Target, a C-terminal domain-containing DNA primase/nucleoside triphosphatase protein from an unclassified Bacillus: MQTYAEPYISHEIEDFVKRRIGRSSSNKCTGLKLYRTYKSWCSEYNTLPKSRNKFYDSLEKDFKKIRDKKYGIIFLGVRLR

Starting minibinder: MSLIEELIELLISGKISSKEIKRRAKEIVKNSSKSEIEEFIRELLRLAKSGIGDPDLYLESLNELVDAMDEVDDNGEYDEAEDLSQDVIEEIDQ

This is the structural model for those sequences.
């Protein structure tokens, strides 16, 4: 099969976001925890996860990303469900 | 003296900048085996639990190490070390 179609990073990651992430103004979650959960979700569906940076880029469309010196990447307004 | 031992000494002394932690974490990932990296992660936990040095520097080193592993990791080779890093960060922070 040709590689004519760019993988819809948003498509696979958007499904994860729709199913496992809720908006919550009082919550935040580290990128490490979010990515670990995403990888586990991909494993359940026998799919290969995108790289962590591509996952973060996709989440930034909907959630604010900050970098903390001690805790690394943090997404604001996010809770895992 | 290994790259890991050098960084540990600097972290304990507290005389190290964030830029230098980042640079050294990249060197460690490039030049160390996965098991050596995992032992480094565990040593940072032991130092924090022993009350030696400043645990904020250990947290910073863990995050720079994760970033460095991510830069070179095409196939999930460092998934276990990154998971361990997350577990240690959480334990230091509690």
């Amino acid at each position: 099969m040709q590689t004519y179609a760019e993988p819809y990073i948003s498509h696979e990651i958007e499904d994860f976001v729709k199913r496992r992430i809720g908006r919550s103004s009082s919550n935040k979650c580290t990128g490490l925890k979010l990515y670990r959960t995403y990888k586990s979700w991909c494993s359940e569906y026998n799919t290969l996860p995108k790289s962590r940076n591509k996952f973060y880029d996709s989440l930034e469309k909907d959630f604010k990303k900050i970098r903390d010196k001690k805790y690394g990447i943090i997404f604001l307004g996010v809770r895992l469900r | 003296m290994s790259l890991i031992e050098e960084l540990i000494e600097l972290l304990i002394s507290g005389k190290i900048s964030s830029k230098e932690i980042k640079r050294r974490a990249k060197e460690i990932v490039k030049n160390s085996s996965k098991s050596e990296i995992e032992e480094f992660i565990r040593e940072l936990l032991r130092l924090a639990k022993s009350g030696i040095g400043d645990p904020d520097l250990y947290l910073e080193s863990l995050n720079e190490l994760v970033d460095a592993m991510d830069e070179v990791d095409d196939n999930g080779e460092y998934d276990e070390a990154e998971d361990l890093s997350q577990d240690v960060i959480e334990e230091i922070d509690q």

The site was strongly basic. It included the target's helical residues Leu32, Lys33, Arg36, Lys39, Arg52 and Asn53, Arg67 on a strand, and the loop of Lys69, Lys70, Tyr71 and Gly72. The binder faced it with helices 4 and 5.

All structures and binding effects here were predicted by computer, not measured. Each candidate was built on and compared with the best design so far, called the reference. Mutations always refer to the binder.

## Candidate 1: Glu64 to Gln

Glu64, on helix 4, formed a salt bridge with the target's Arg67. Predicted binding was essentially unchanged, so the reference stayed. Gln64 made no lasting contact, suggesting that this bridge was dispensable on its own.

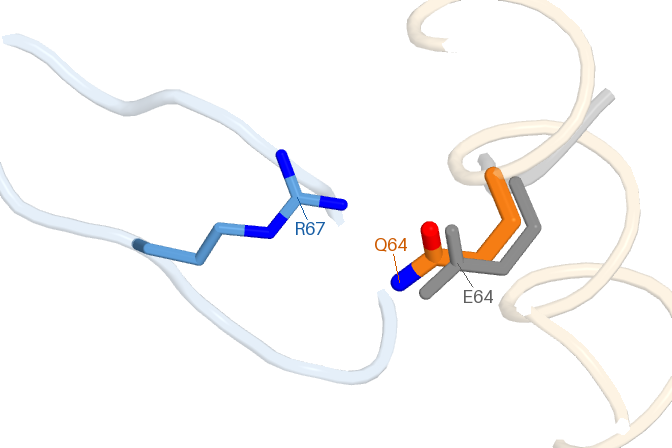
Glu64 to Gln near target Arg67, with the old side chain gray, the new one orange and the target blue. Each close-up shows one of several predicted models, with close polar atoms joined by dashes; some don't hold up in repeat predictions, and the text doesn't count them.

## Candidate 2: Asp56 to Gln

Asp56, on helix 4, lay against the target's Lys70 and paired with its charge. The result was a predicted loss. The binder could not be placed reliably, perhaps because a neutral amide cannot form that salt bridge.

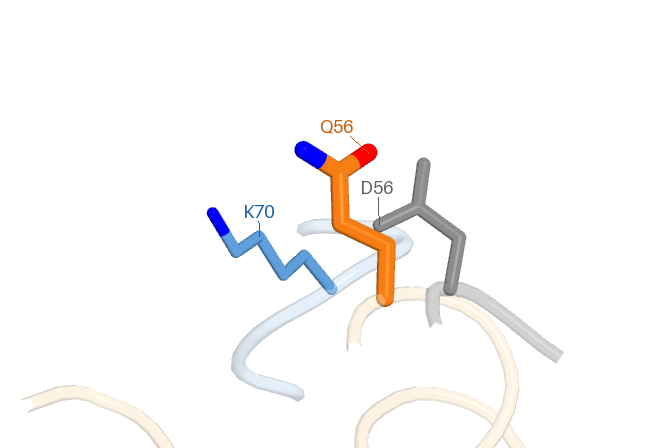
Asp56 to Gln, with target Lys70.

## Candidate 3: Asp83 to Tyr

On helix 5, Asp83 rested against the target's Arg36 in a salt bridge. Tyrosine brought a predicted loss. The binding geometry became uncertain, plausibly because a bulky ring had displaced the arginine's charge partner.

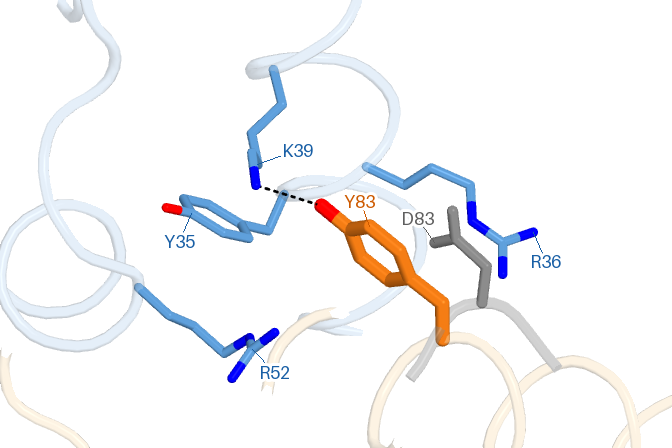
Asp83 to Tyr, with target Tyr35, Arg36, Lys39 and Arg52.

## Candidate 4: Asp56 to Trp

Tryptophan replaced the aspartate paired with the target's Lys70. This too gave a predicted loss, with no dependable model of the complex. Since glutamine and tryptophan both removed the negative charge, that charge probably mattered.

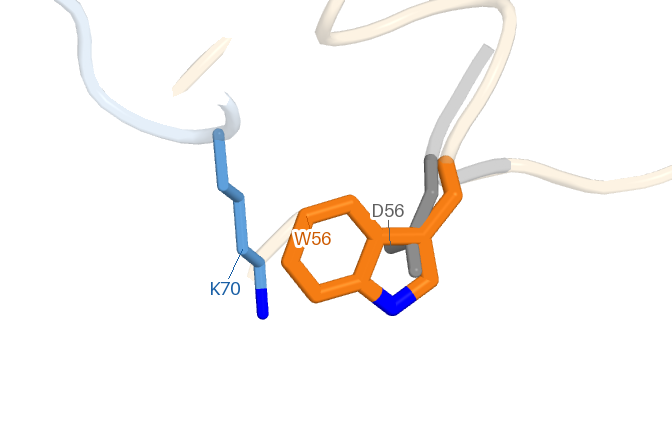
Asp56 to Trp, with target Lys70.

## Candidate 5: Glu60 to Trp, Glu64 to Gln, Asp83 to Asn

Glu60 touched the target's Lys69 from helix 4, while Glu64 and Asp83 bridged to its Arg67 and Arg36. A large predicted loss followed, and the binder's placement was unclear. Stripping so much negative charge probably suited the basic site poorly, though no single mutation could be blamed.

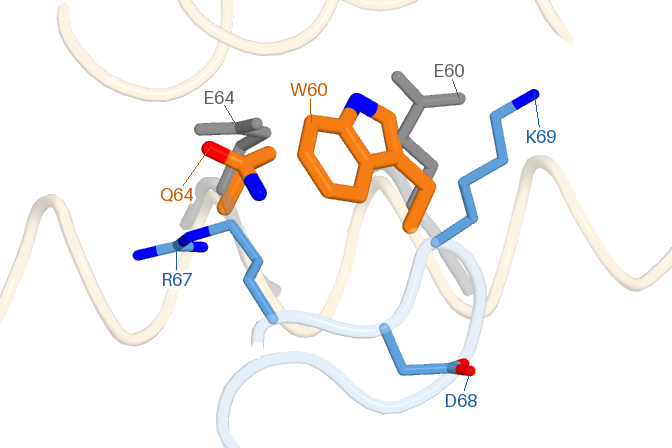
Glu60 to Trp and Glu64 to Gln, with target Arg67, Asp68 and Lys69.

## Candidate 6: Ile89 to Phe

Ile89, on helix 5, only grazed the target's Leu32 and Tyr71. The larger side chain led to a predicted loss. No trustworthy arrangement emerged, so crowding by the ring remained only a guess.

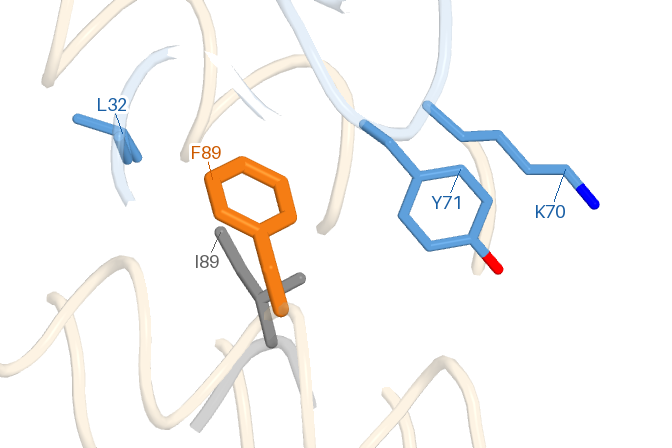
Ile89 to Phe, with target Leu32, Lys70 and Tyr71.

## Candidate 7: Asp83 to Trp

Another aromatic replaced the aspartate that bridged to the target's Arg36. It came out as a predicted loss, again with uncertain geometry. Like tyrosine, tryptophan apparently could not stand in for a small acid.

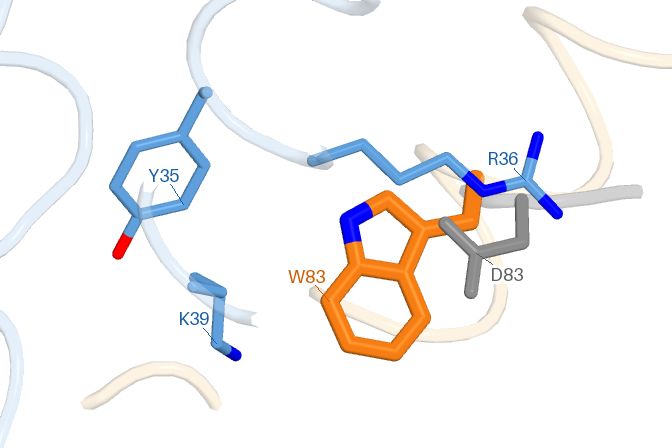
Asp83 to Trp, with target Tyr35, Arg36 and Lys39.

## Candidate 8: Asp67 to Tyr

The binder's Asp67, on helix 4, formed salt bridges with the target's Arg52 and Arg67. Swapping it produced a predicted loss. The complex could not be modelled with confidence, probably reflecting the missing charge between those arginines.

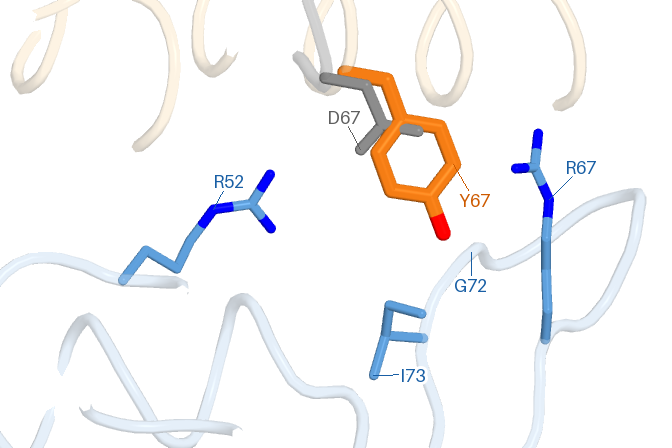
Asp67 to Tyr, with target Arg52, Arg67, Gly72 and Ile73.

## Candidate 9: Ile16 to Val, Leu59 to Met, Glu82 to Gln

Ile16 sat in a loop without steady target contact. Leu59, on helix 4, leaned on the target's Lys70 and Tyr71, and Glu82, on helix 5, just brushed its Arg52. Together the mutations gave a predicted gain and became the reference.

Val16 stayed off the interface, and Met59 kept leucine's partners. Gln82 lay against Arg52 and hydrogen-bonded to it, while the binder's Asp70 gained a backbone hydrogen bond with the target's Asn53. A closer fit around Arg52 may have helped, but the credit could not be divided.

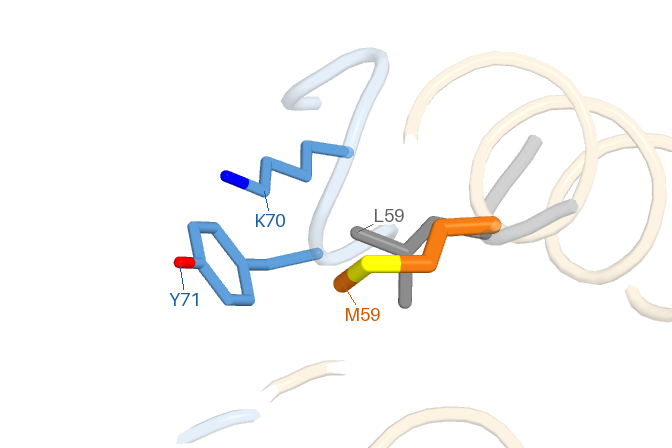
Leu59 to Met, with target Lys70 and Tyr71.

## Candidate 10: Gln82 to Tyr

Gln82 touched and hydrogen-bonded to the target's Arg52. Tyrosine made little predicted difference and was not kept. It preserved the contact without the hydrogen bond, so that bond seemed optional.

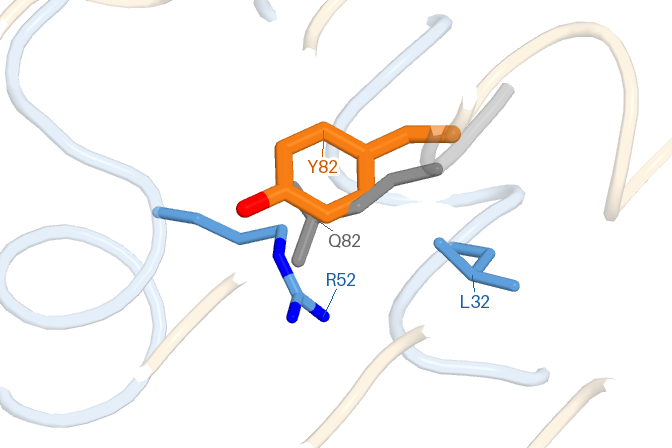
Gln82 to Tyr, with target Leu32 and Arg52.

## Candidate 11: Lys34 to Leu

Lys34, on helix 3, had no steady partner on the target. Predicted binding stayed level, and the reference stood. Leucine made no lasting contact either, consistent with a position outside the interface.

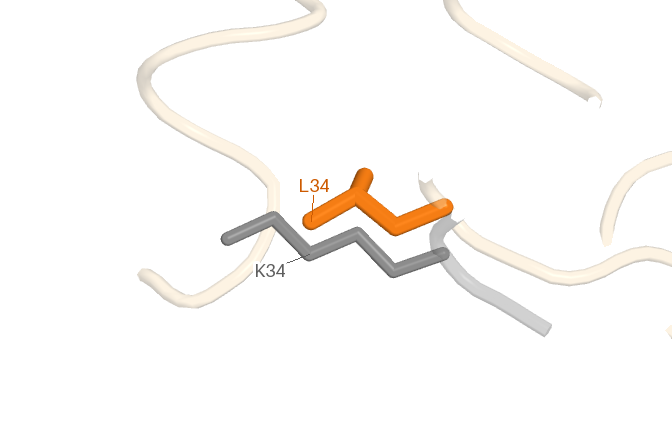
Lys34 to Leu, with no target residue close enough to draw.

## Candidate 12: Val16 to Ile, Met59 to Leu, Ser85 to Ala

Met59 rested on the target's Lys70 and Tyr71, whereas Val16 and Ser85, the latter on helix 5, had no steady contacts. The combination was a predicted loss. Ile16 and Ala85 remained unengaged, and Leu59 reached only Lys70. Losing Tyr71 may have contributed, although leucine had reached it in the starting design.

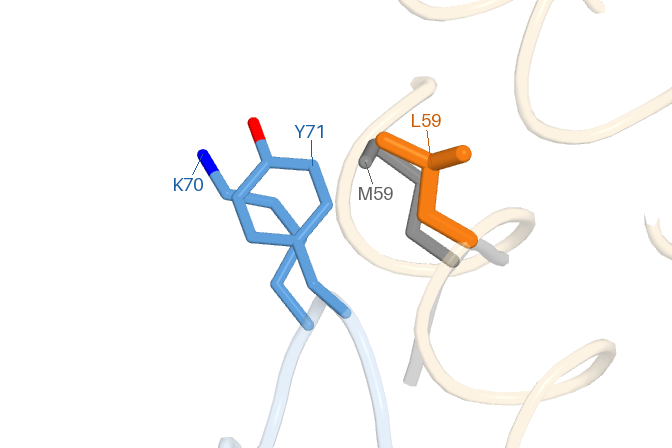
Met59 to Leu, with target Lys70 and Tyr71.

## Candidate 13: Asp67 to Tyr, Asp70 to Glu, Asp83 to Ala

In the reference, Asp67 bridged to the target's Arg67, Asp70 to its Arg52, and Asp83 to its Arg36 and Lys39. Asp70 also had the backbone hydrogen bond with Asn53. Changing all three meant a predicted loss.

Tyr67 hydrogen-bonded to Arg67 and the backbone of the target's Ile73, Glu70 kept the Arg52 bridge, and Ala83 still touched Arg36. However, the salt bridges from positions 67 and 83 were gone, and the binder's Asn63 lost contacts with the target loop. The new bonds apparently did not compensate.

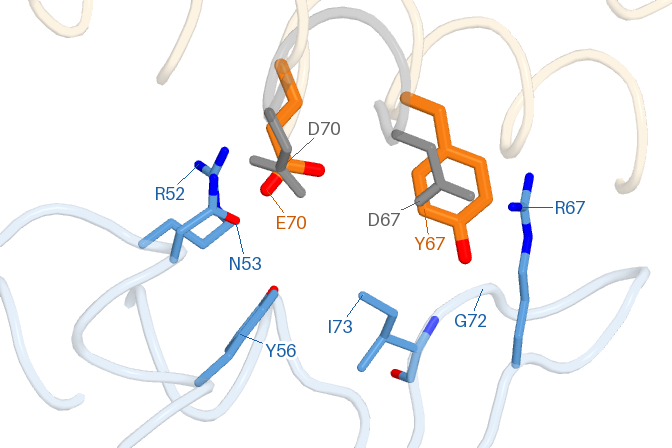
Asp67 to Tyr and Asp70 to Glu, with target Arg52, Asn53, Tyr56, Arg67, Gly72 and Ile73.

## Candidate 14: Ser50 to Ala

Ser50, on helix 3, made no steady target contact. The prediction hardly moved, so serine stayed. Alanine was likewise unengaged. Elsewhere, the binder's Gln86 picked up the target's Arg36 while contacts with its Arg52 and Asn53 lapsed, possibly an even trade.

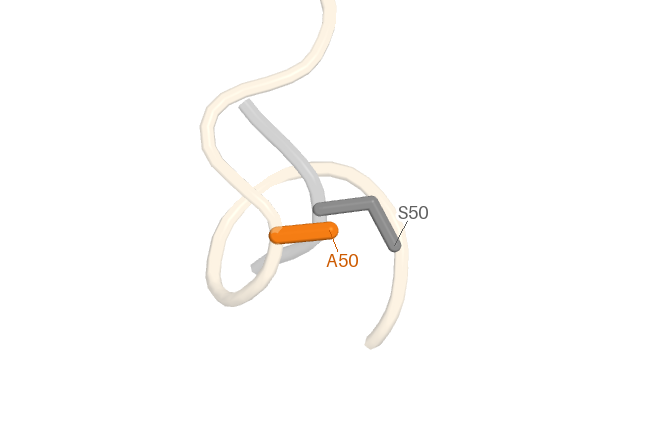
Ser50 to Ala, with no target residue close enough to draw.

## Candidate 15: Asp74 to Glu

Asp74, in a binder loop, lightly touched the target's Ser51. Lengthening it yielded a predicted gain and a new reference.

Glu74 itself had no steady contact. The binder's Gln86 gained a hydrogen bond with the target's Arg36, while hydrogen bonds to its Lys69 and Asn53 disappeared. The same Gln86 bond had appeared without benefit in candidate 14, so the contacts did not explain this result.

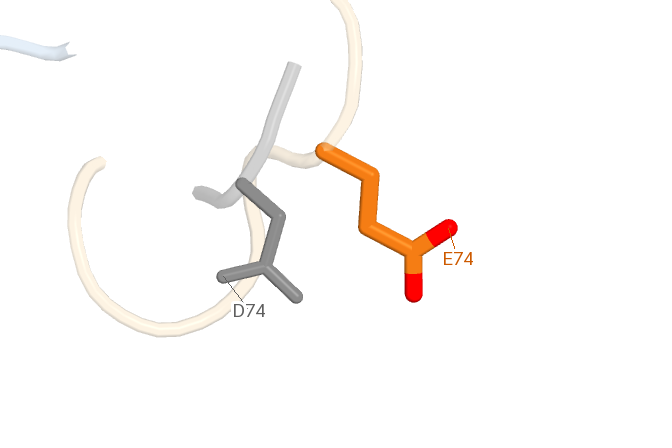
Asp74 to Glu, with no target residue close enough to draw.

## Candidate 16: Asp87 to Asn

Asp87, on helix 5, formed a salt bridge with the target's Arg36. Its neutral counterpart registered a predicted loss. Asn87 still hydrogen-bonded to the arginine, but the neighboring Asp83 lost its own bridge to it. With the shape nearly unchanged, charge was the likely cause.

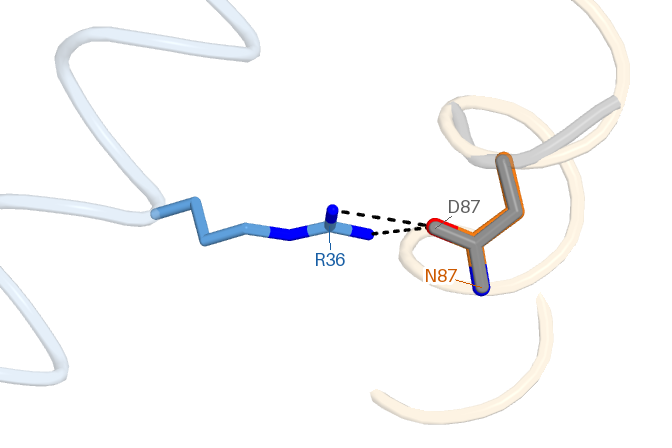
Asp87 to Asn, with target Arg36.

## Candidate 17: Met59 to Lys

Met59 lay against the target's Lys70 and Tyr71. With lysine there was a predicted loss. Lys59 only skimmed Lys69, Lys70 and Tyr71, and the binder's Gln86 let go of the target's Arg36, despite new bonds elsewhere. A positive charge probably sat poorly beside this lysine-rich loop.

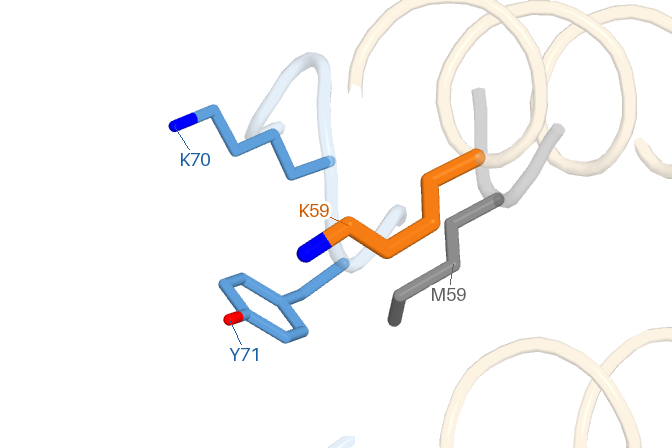
Met59 to Lys, with target Lys70 and Tyr71.

## Candidate 18: Ser85 to Ala

Ser85, on helix 5, had no steady contact with the target. Alanine alone delivered a large predicted gain and was kept.

Ala85 was also unengaged, but the binder's Gln86 gained a hydrogen bond to the backbone of the target's Leu32, and its Glu90 formed a salt bridge with Arg36. Alanine favors helices and may have steadied this one. The same mutation had been part of candidate 12's predicted loss, so the accompanying residues evidently mattered.

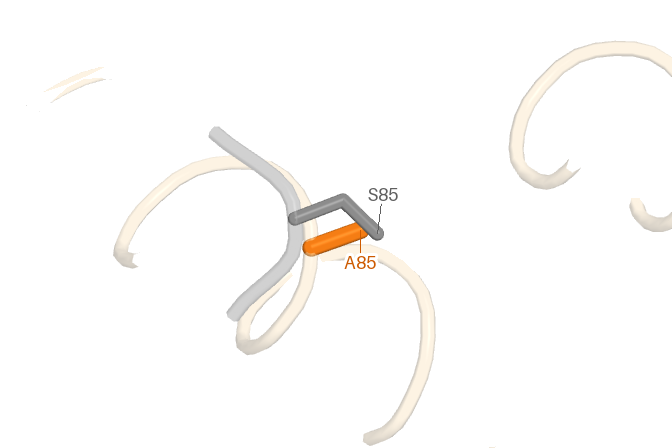
Ser85 to Ala, with no target residue close enough to draw.

## The final design

Candidate 18 was best overall, with a large predicted gain over the start and a confidently modelled interface. It carried Ile16 to Val, Leu59 to Met, Asp74 to Glu, Glu82 to Gln and Ser85 to Ala.

Final sequence: MSLIEELIELLISGKVSSKEIKRRAKEIVKNSSKSEIEEFIRELLRLAKSGIGDPDLYMESLNELVDAMDEVDENGEYDEAQDLAQDVIEEIDQ

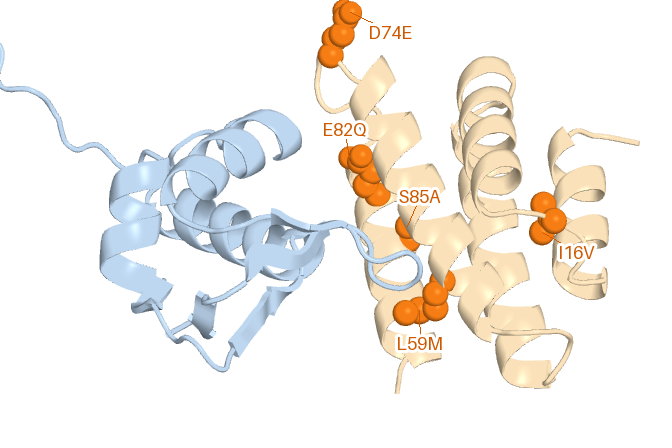
The final complex, with the target pale blue, the binder pale orange and side chains that differ from the start as orange spheres.

The predictions favored an acidic binder face. On helix 4, Asp56, Asp67 and Asp70 paired with the target's Lys70, Arg67 and Arg52, respectively. On helix 5, Asp83, Asp87 and Glu90 gathered around its Arg36, and Asp93 reached its Lys70 and Tyr71.

Among the binder's uncharged residues, Met59 supplied a nonpolar surface for Lys70 and Tyr71, and the amides Asn63 and Gln86 bonded to the target's backbone. Ala85 and Glu74 were favored without steady contacts of their own, while positions 64 and 82 tolerated the neutral substitutions tried singly.

The predictions argued against neutral or aromatic replacements for the acids at 56, 67, 83 and 87, a positive charge at 59, and phenylalanine at 89.